Editing a minibinder against an XRE family transcriptional regulator

The target is an XRE family transcriptional regulator from Paenibacillaceae.

Target sequence: MVSEMSYDSIQEIEIIRKRAAMVVALIELRESKGWTQAELARRAGMKQSAIARFESDTTAPRIDTIIRVAMALGVDLTLMPSDPSRNEQAAAAMV

Starting binder sequence: NFIAELKKYIERVLEEFKKKLKKRGSSSRAKRAIKRLKKQLEQKFNIIKDEYKEEEKEEEEEEEQ

Predicted structure:
Amino acid sequence: MVSEMSYDSIQEIEIIRKRAAMVVALIELRESKGWTQAELARRAGMKQSAIARFESDTTAPRIDTIIRVAMALGVDLTLMPSDPSRNEQAAAAMV
Amino acid sequence: NFIAELKKYIERVLEEFKKKLKKRGSSSRAKRAIKRLKKQLEQKFNIIKDEYKEEEKEEEEEEEQ
Repeated sequence: MVSEMSYDSIQEIEIIRKRAAMVVALIELRESKGWTQAELARRAGMKQSAIARFESDTTAPRIDTIIRVAMALGVDLTLMPSDPSRNEQAAAAMV
Repeated sequence: NFIAELKKYIERVLEEFKKKLKKRGSSSRAKRAIKRLKKQLEQKFNIIKDEYKEEEKEEEEEEEQ
């Protein structure tokens, strides 16, 4: 019960952190190119309102949305191995 | 101390995020994202804290029976 809660709590925090980091990185990439949200929307084939909503980080975006934005910005999403024991160790420290 | 350790973890996460953005000279829009992250983490922390205290109270009541 408590250890399940610790692991779930760490996982929830990590989701929030990782999503925020990705959104910020994409915002900064857009800005480094000198693009407005409207220009990114045009390049991604999306409405400007969809870009604004994505960058607000108020709801979890669909994966397709993230991919469209990344492609328009000239970057790929890649998978990197993580250290699963890191989360387990953090959760164990909370018991 | 579960709550205390969770709070420490969240504070470390937020501080590391802030350091990365200051180092890069991030824009006002990126800085607003930090403010939003802080609010999301604080809201999640309070939810988890309340759930933990409800569980702790139930366990104490069962032990007293």

Every structure and outcome here comes from computed predictions, and none from measurement.

What happens when the binder takes on larger or more aromatic side chains through F2W, R29Y and I48F? It ranks lower than the starting design. W2 adds a contact with target V2, F48 reaches target E12, and Y29 stays against target I27 while removing a positive charge near target R30. However, binder S26 loses its hydrogen bond to target E28, and binder K44 no longer lies against target E12 and I13. Those losses may outweigh the local gains.

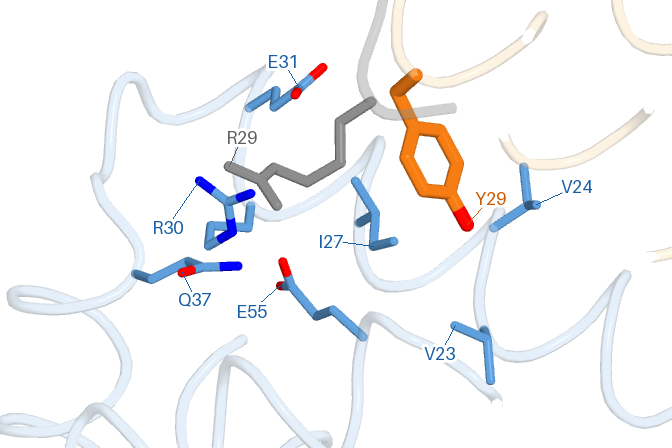
R29Y near target I27, R30 and E31, with the old side chain gray, the new one orange and target residues blue. Only one of the repeated predictions is pictured each time, with dashes for its possible hydrogen bonds; some don't hold up in repeat predictions, and the text doesn't count them.

How does the starting design respond to R24K, R36H and Y52I? The variant ranks far lower. K24 preserves the salt bridge to target E28, and H36 moves a hydrogen bond from the backbone of target S56 to that of D57. The shorter I52 gives up target M5, while binder F2 loses target M5 and M94. Poorer cover of these greasy methionines is a plausible cause, though no edit is tested alone.

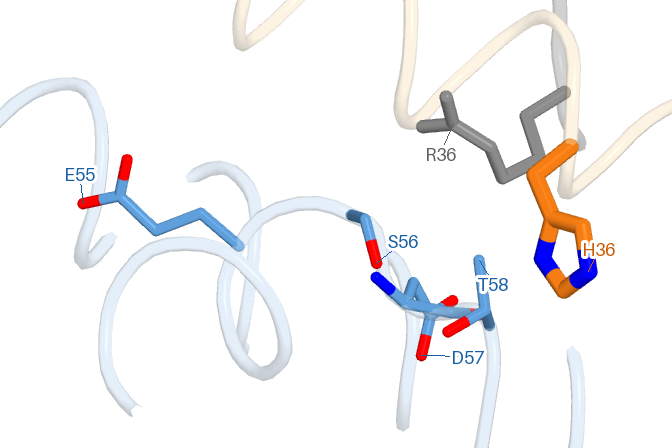
R36H beside target S56, D57 and T58.

What about Y9P, I10L and E51Q together? They rank far lower, and the binder cannot be placed reliably on the target. Binder Y9 had touched target I10, I13, A90 and M94 and hydrogen-bonded to E14. Proline offers neither that reach nor the hydroxyl, and it tends to break helices. That makes it a likelier culprit than the mild edits at binder I10, which met target I13, and binder E51, which only grazed target M5.

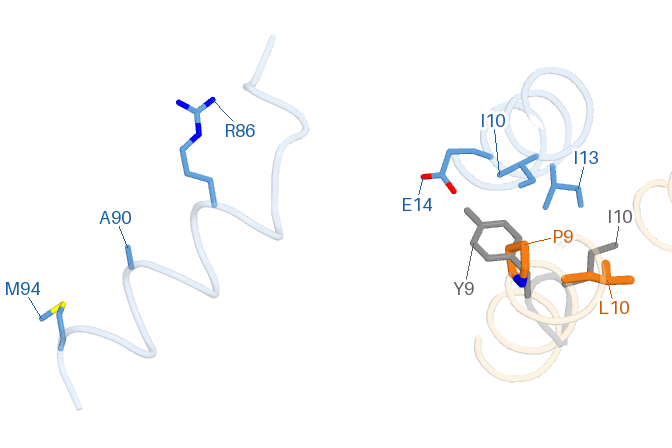
Y9P and I10L among target I10, I13, E14, A90 and M94.

Suppose the only edit is A33V, in the binder's second helix: where does the design land? It ranks lower. The alanine hardly reached target V24, whereas valine rests against both A20 and V24. Meanwhile, binder F2 loses target M5, and binder E5 and L6 lose target M94. The branched side chain may nudge the binder enough to loosen a distant patch.

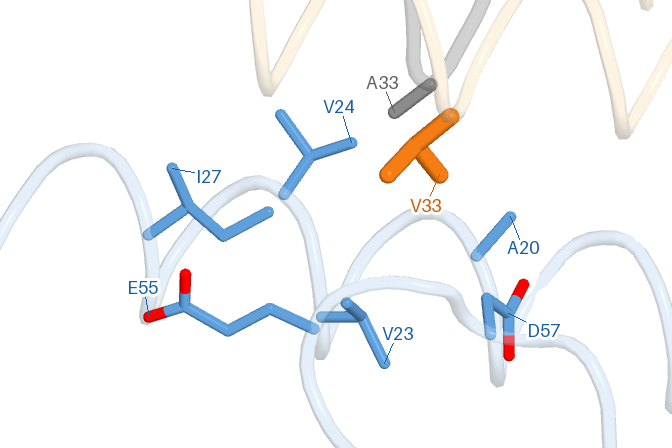
A33V near target A20, V23 and V24.

What follows from A30W, L37Y and I48Y along the same helix? The design ranks far lower, with no dependable model of the complex. Binder A30 had sat against target E28, L37 against target I16 and A20, and I48 against target S9. Large rings may overcrowd this face, but there are no new contacts to confirm it.

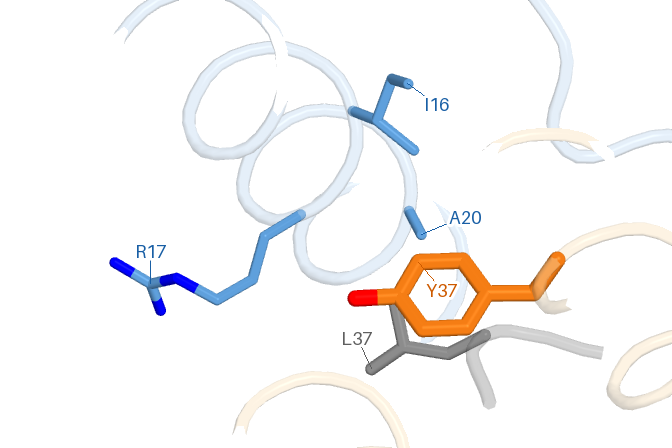
L37Y beside target I16, R17 and A20.

Does K20A, in the first helix, change anything? Yes, it ranks higher and becomes the current lead. Neither the lysine nor the alanine keeps a lasting contact with the target, so the contacts do not explain the gain. Alanine's strong preference for helices might steady the binder's own fold.

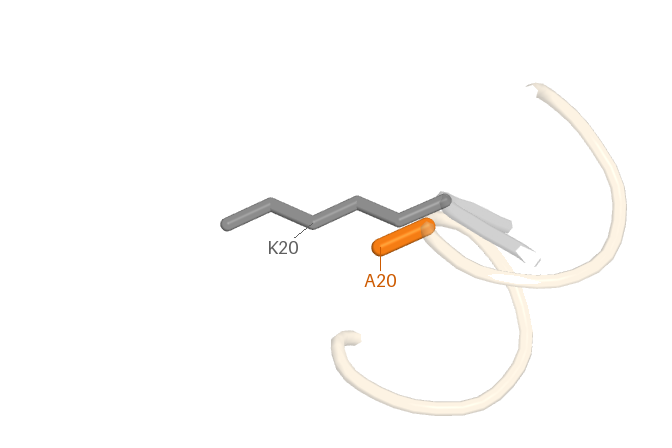
K20A, with no target residue near enough to be drawn.

With K20A carried forward, what does L6W do? It ranks far lower than the current lead. Leucine lay against target M94, but tryptophan turns to target S6, S9, I10 and I13. Nearby, binder F2 loses target M5, S6 and M94. The large ring appears to win its contacts by displacing a neighbour, so a residue can touch more of the target while the design as a whole suffers.

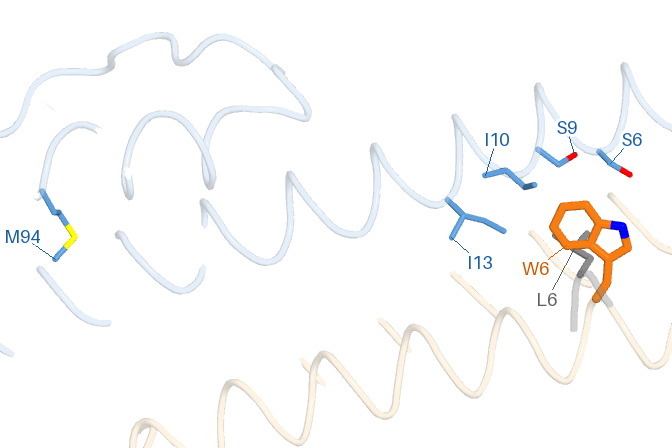
L6W among target S6, S9, I10, I13 and M94.

And E55L, toward the end of the binder's second helix? The ranking is essentially unchanged, and the edit is not kept. Both side chains touch target M5. Leucine is chemically the more natural partner for methionine, but glutamate's carbon stem may already supply what this spot needs.

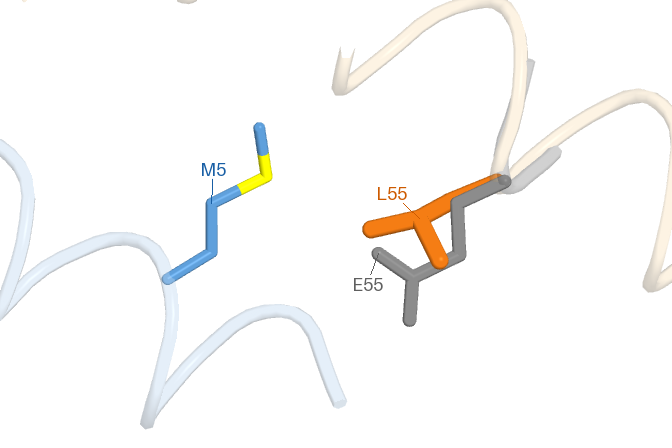
Binder edit E55L next to target M5.

Where do A33N, R36K and K44L leave the design? It ranks lower than the current lead. N33 leans on target V24, and K36 touches target S56 and T58 without the arginine's hydrogen bond to the S56 backbone. L44 still covers target E12, I13 and I16 but cannot form lysine's salt bridge to E12. A bridge from binder E16 to target R86 also disappears. The cost probably lies in polar links lost without replacement.

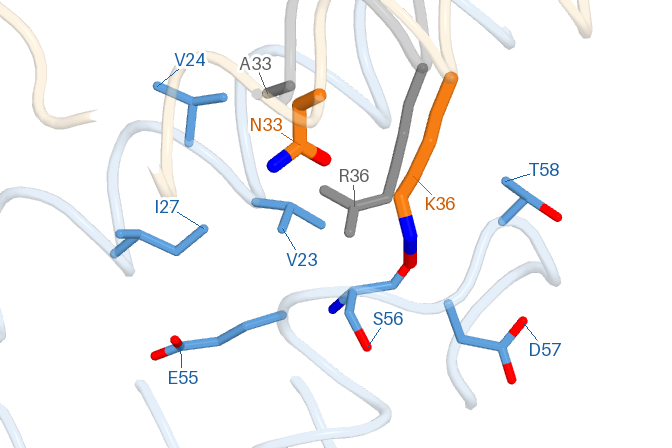
R36K and A33N near target V24, S56, D57 and T58.

How do F2L, F17E and E55N fare? Together they rank far lower. L2 leaves target M5 and S6, touching M94 and V95, and binder N55 shifts from target M5 to M1. Binder F17 had covered the nonpolar patch of target A20, A21 and V24, which E17 abandons for a salt bridge with target R17. The new charge pair seems a poor exchange for the surfaces the aromatic rings had buried.

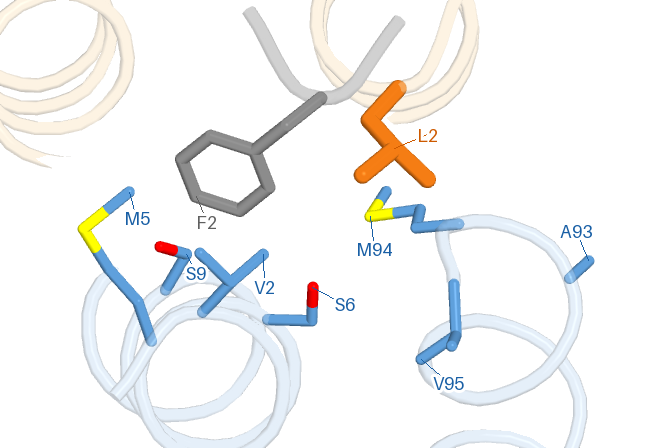
F2L among target M5, S6, M94 and V95.

What if the edits are I10F, E16Q and Q40I? The result ranks far lower, and its position on the target is uncertain. Binder I10 had touched target I13, E16 had paired with target R86, and Q40 had hydrogen-bonded to the backbone of target D57. Crowding by phenylalanine, the missing charge and a side chain at 40 that cannot hydrogen-bond could each contribute.

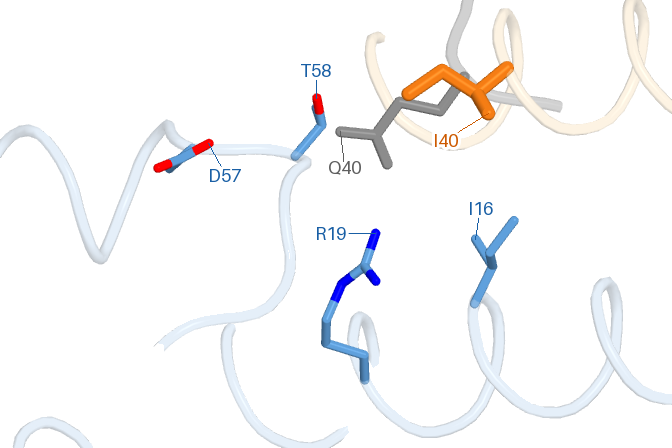
Q40I near target I16, R19 and D57.

Which way do S27K, L41F and Y52L move the design? They send it far lower in the ranking. In the binder's loop, K27 drops serine's hydrogen bond to target E31. F41 keeps target I13 and I16 and adds R17, while L52 leaves target M5 and merely brushes S6. The whole binder shifts, and its F2 loses target M5 too. Extra bulk in the middle and less reach at the end may both disturb the fit.

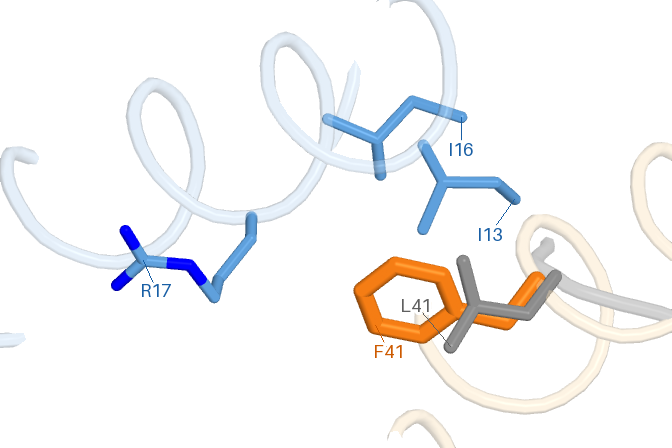
L41F against target I13, I16 and R17.

What comes of F2Y, E16D and L41K? This variant ranks far lower and has no trustworthy bound arrangement. Binder L41 had rested on target I13 and I16, where burying lysine's charge would probably be costly. The hydroxyl added at 2, by the target's methionines, and the shorter acid at 16, formerly paired with target R86, may matter as well.

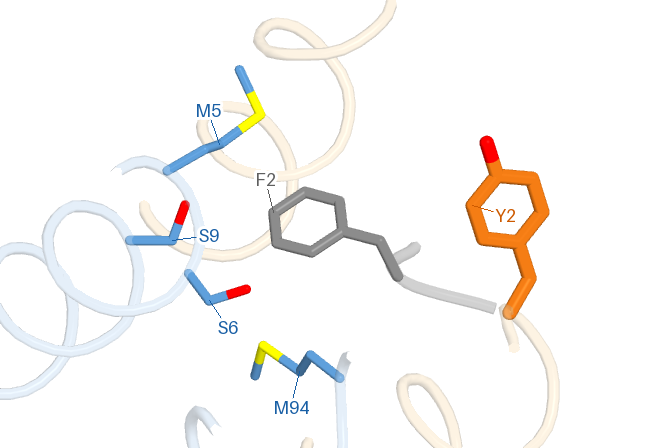
F2Y, laid onto the earlier design's pose, near target M5, S6 and M94.

What happens when K44L is combined with E5N and I47R? The design ranks higher, and all three edits pass into the current lead. L44 again covers target E12, I13 and I16 without a salt bridge, but now R47 pairs with target E12 from a position that had no stable contact. N5 keeps target M94 and adds a hydrogen bond to the backbone of target A93. A reasonable reading is that leucine suits the isoleucines once another residue handles the charge, although N5 may share the credit.

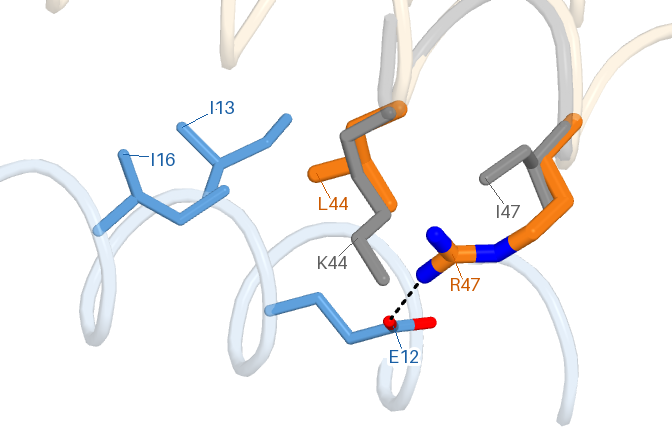
K44L and I47R beside target E12, I13 and I16.

How does this design take the hydroxyl added by F17Y? It ranks lower. Either ring lies on target A20 and A21, but binder L21 loses target V24, and target E31 exchanges a hydrogen bond from binder S27 for a salt bridge with binder R29. The polar group may sit poorly on this nonpolar patch and unsettle its surroundings.

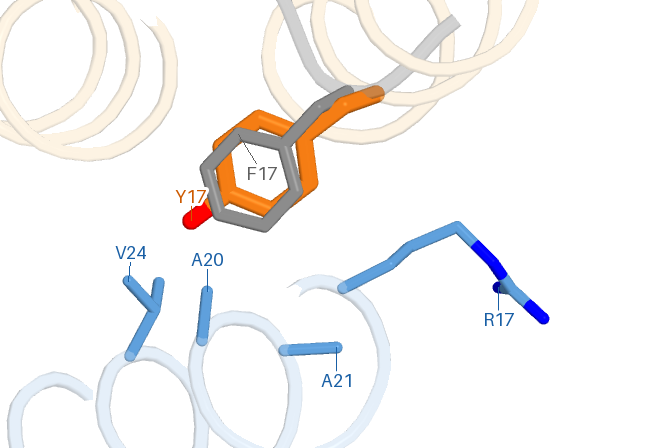
F17Y near target R17, A20, A21 and V24.

What is the effect of F2M, R47L and E55A? The variant ranks far lower than the current lead. Binder M2 touches target V2 and S6 but gives up M5 and M94, and binder N5 and Y9 also lose target M94. L47 cannot keep the salt bridge to target E12, while binder A55 sheds only a glancing contact with target M5. The uncovered methionines and the broken charge pair are both likely contributors.

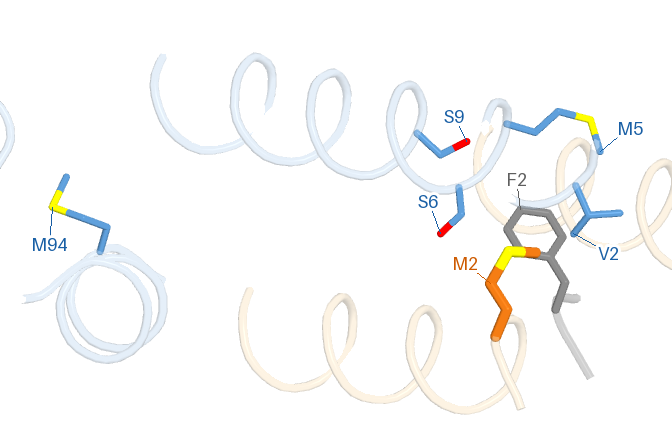
F2M among target V2, M5, S6 and M94.

And how does A33N do in the company of A4P and K57R? This combination ranks higher, and all three edits are kept. N33 now hydrogen-bonds to the backbone of target E55, where alanine had only skimmed target V24. Binder R29 bonds to that backbone too, and binder E16 pairs with target R17, though binder R36 lets go of target S56. Binder positions 4 and 57 make no lasting target contact before or after. The new polar links may explain the gain, but A33N also appeared in a lower-ranking trial, so its value seems to depend on context.

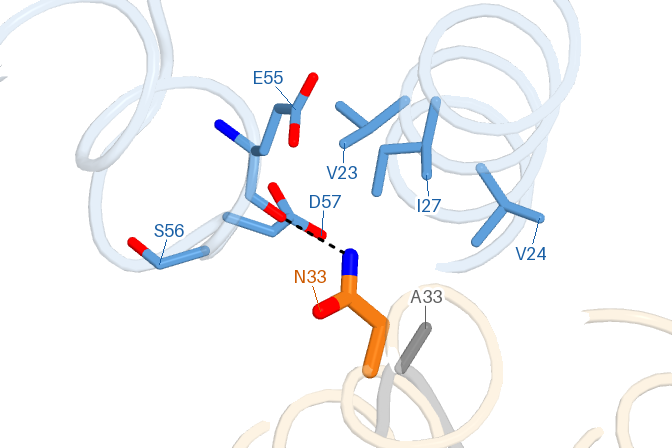
A33N near target V24, E55, S56 and D57.

That design is the best overall. It carries A4P, E5N, K20A, A33N, K44L, I47R and K57R, ranks far higher than the start, and has a confidently predicted interface.

Final binder sequence: NFIPNLKKYIERVLEEFKKALKKRGSSSRAKRNIKRLKKQLEQLFNRIKDEYKEEEREEEEEEEQ

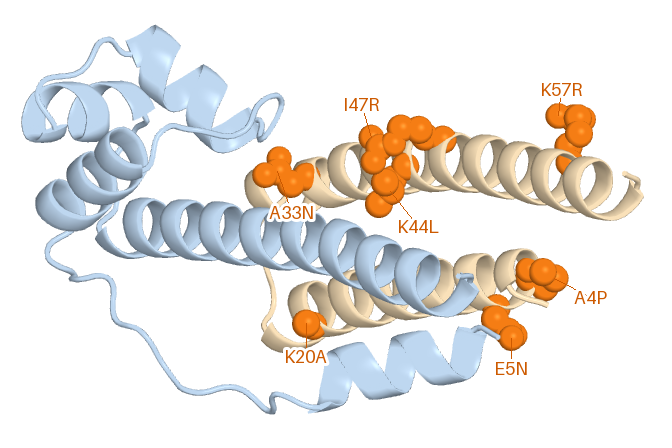
The final complex, with the target pale blue, the binder pale orange and side chains that differ from the start as orange spheres.

So what does this target want from a binder? The predictions favor a closely fitted nonpolar face. Binder F2 and Y52 cover target M5, while binder F2, L6 and Y9 gather around target M94, with Y9 also bonding to target E14. Aliphatic side chains at binder 10, 37, 41 and 44 meet target I13 and I16, and phenylalanine at 17 covers target A20, A21 and V24.

Around that face, they favor matched polar partners: binder R47 for target E12, E16 for target R17, R24 and S26 for target E28, and S27 for target E31. Amide side chains at binder 5, 33 and 40 reach the backbone of target A93, E55 and D57, respectively.

The clearest things to avoid, each tested alone, are tryptophan at binder 6, tyrosine at 17 and valine at 33. Combined edits also argue, less directly, against proline at 9, charge at 17 or 41, large rings crowding the second helix, and shorter side chains at 52. Above all, the predictions favor keeping binder F2 on the target's methionines, since designs that lose this contact rank lower even when they gain others.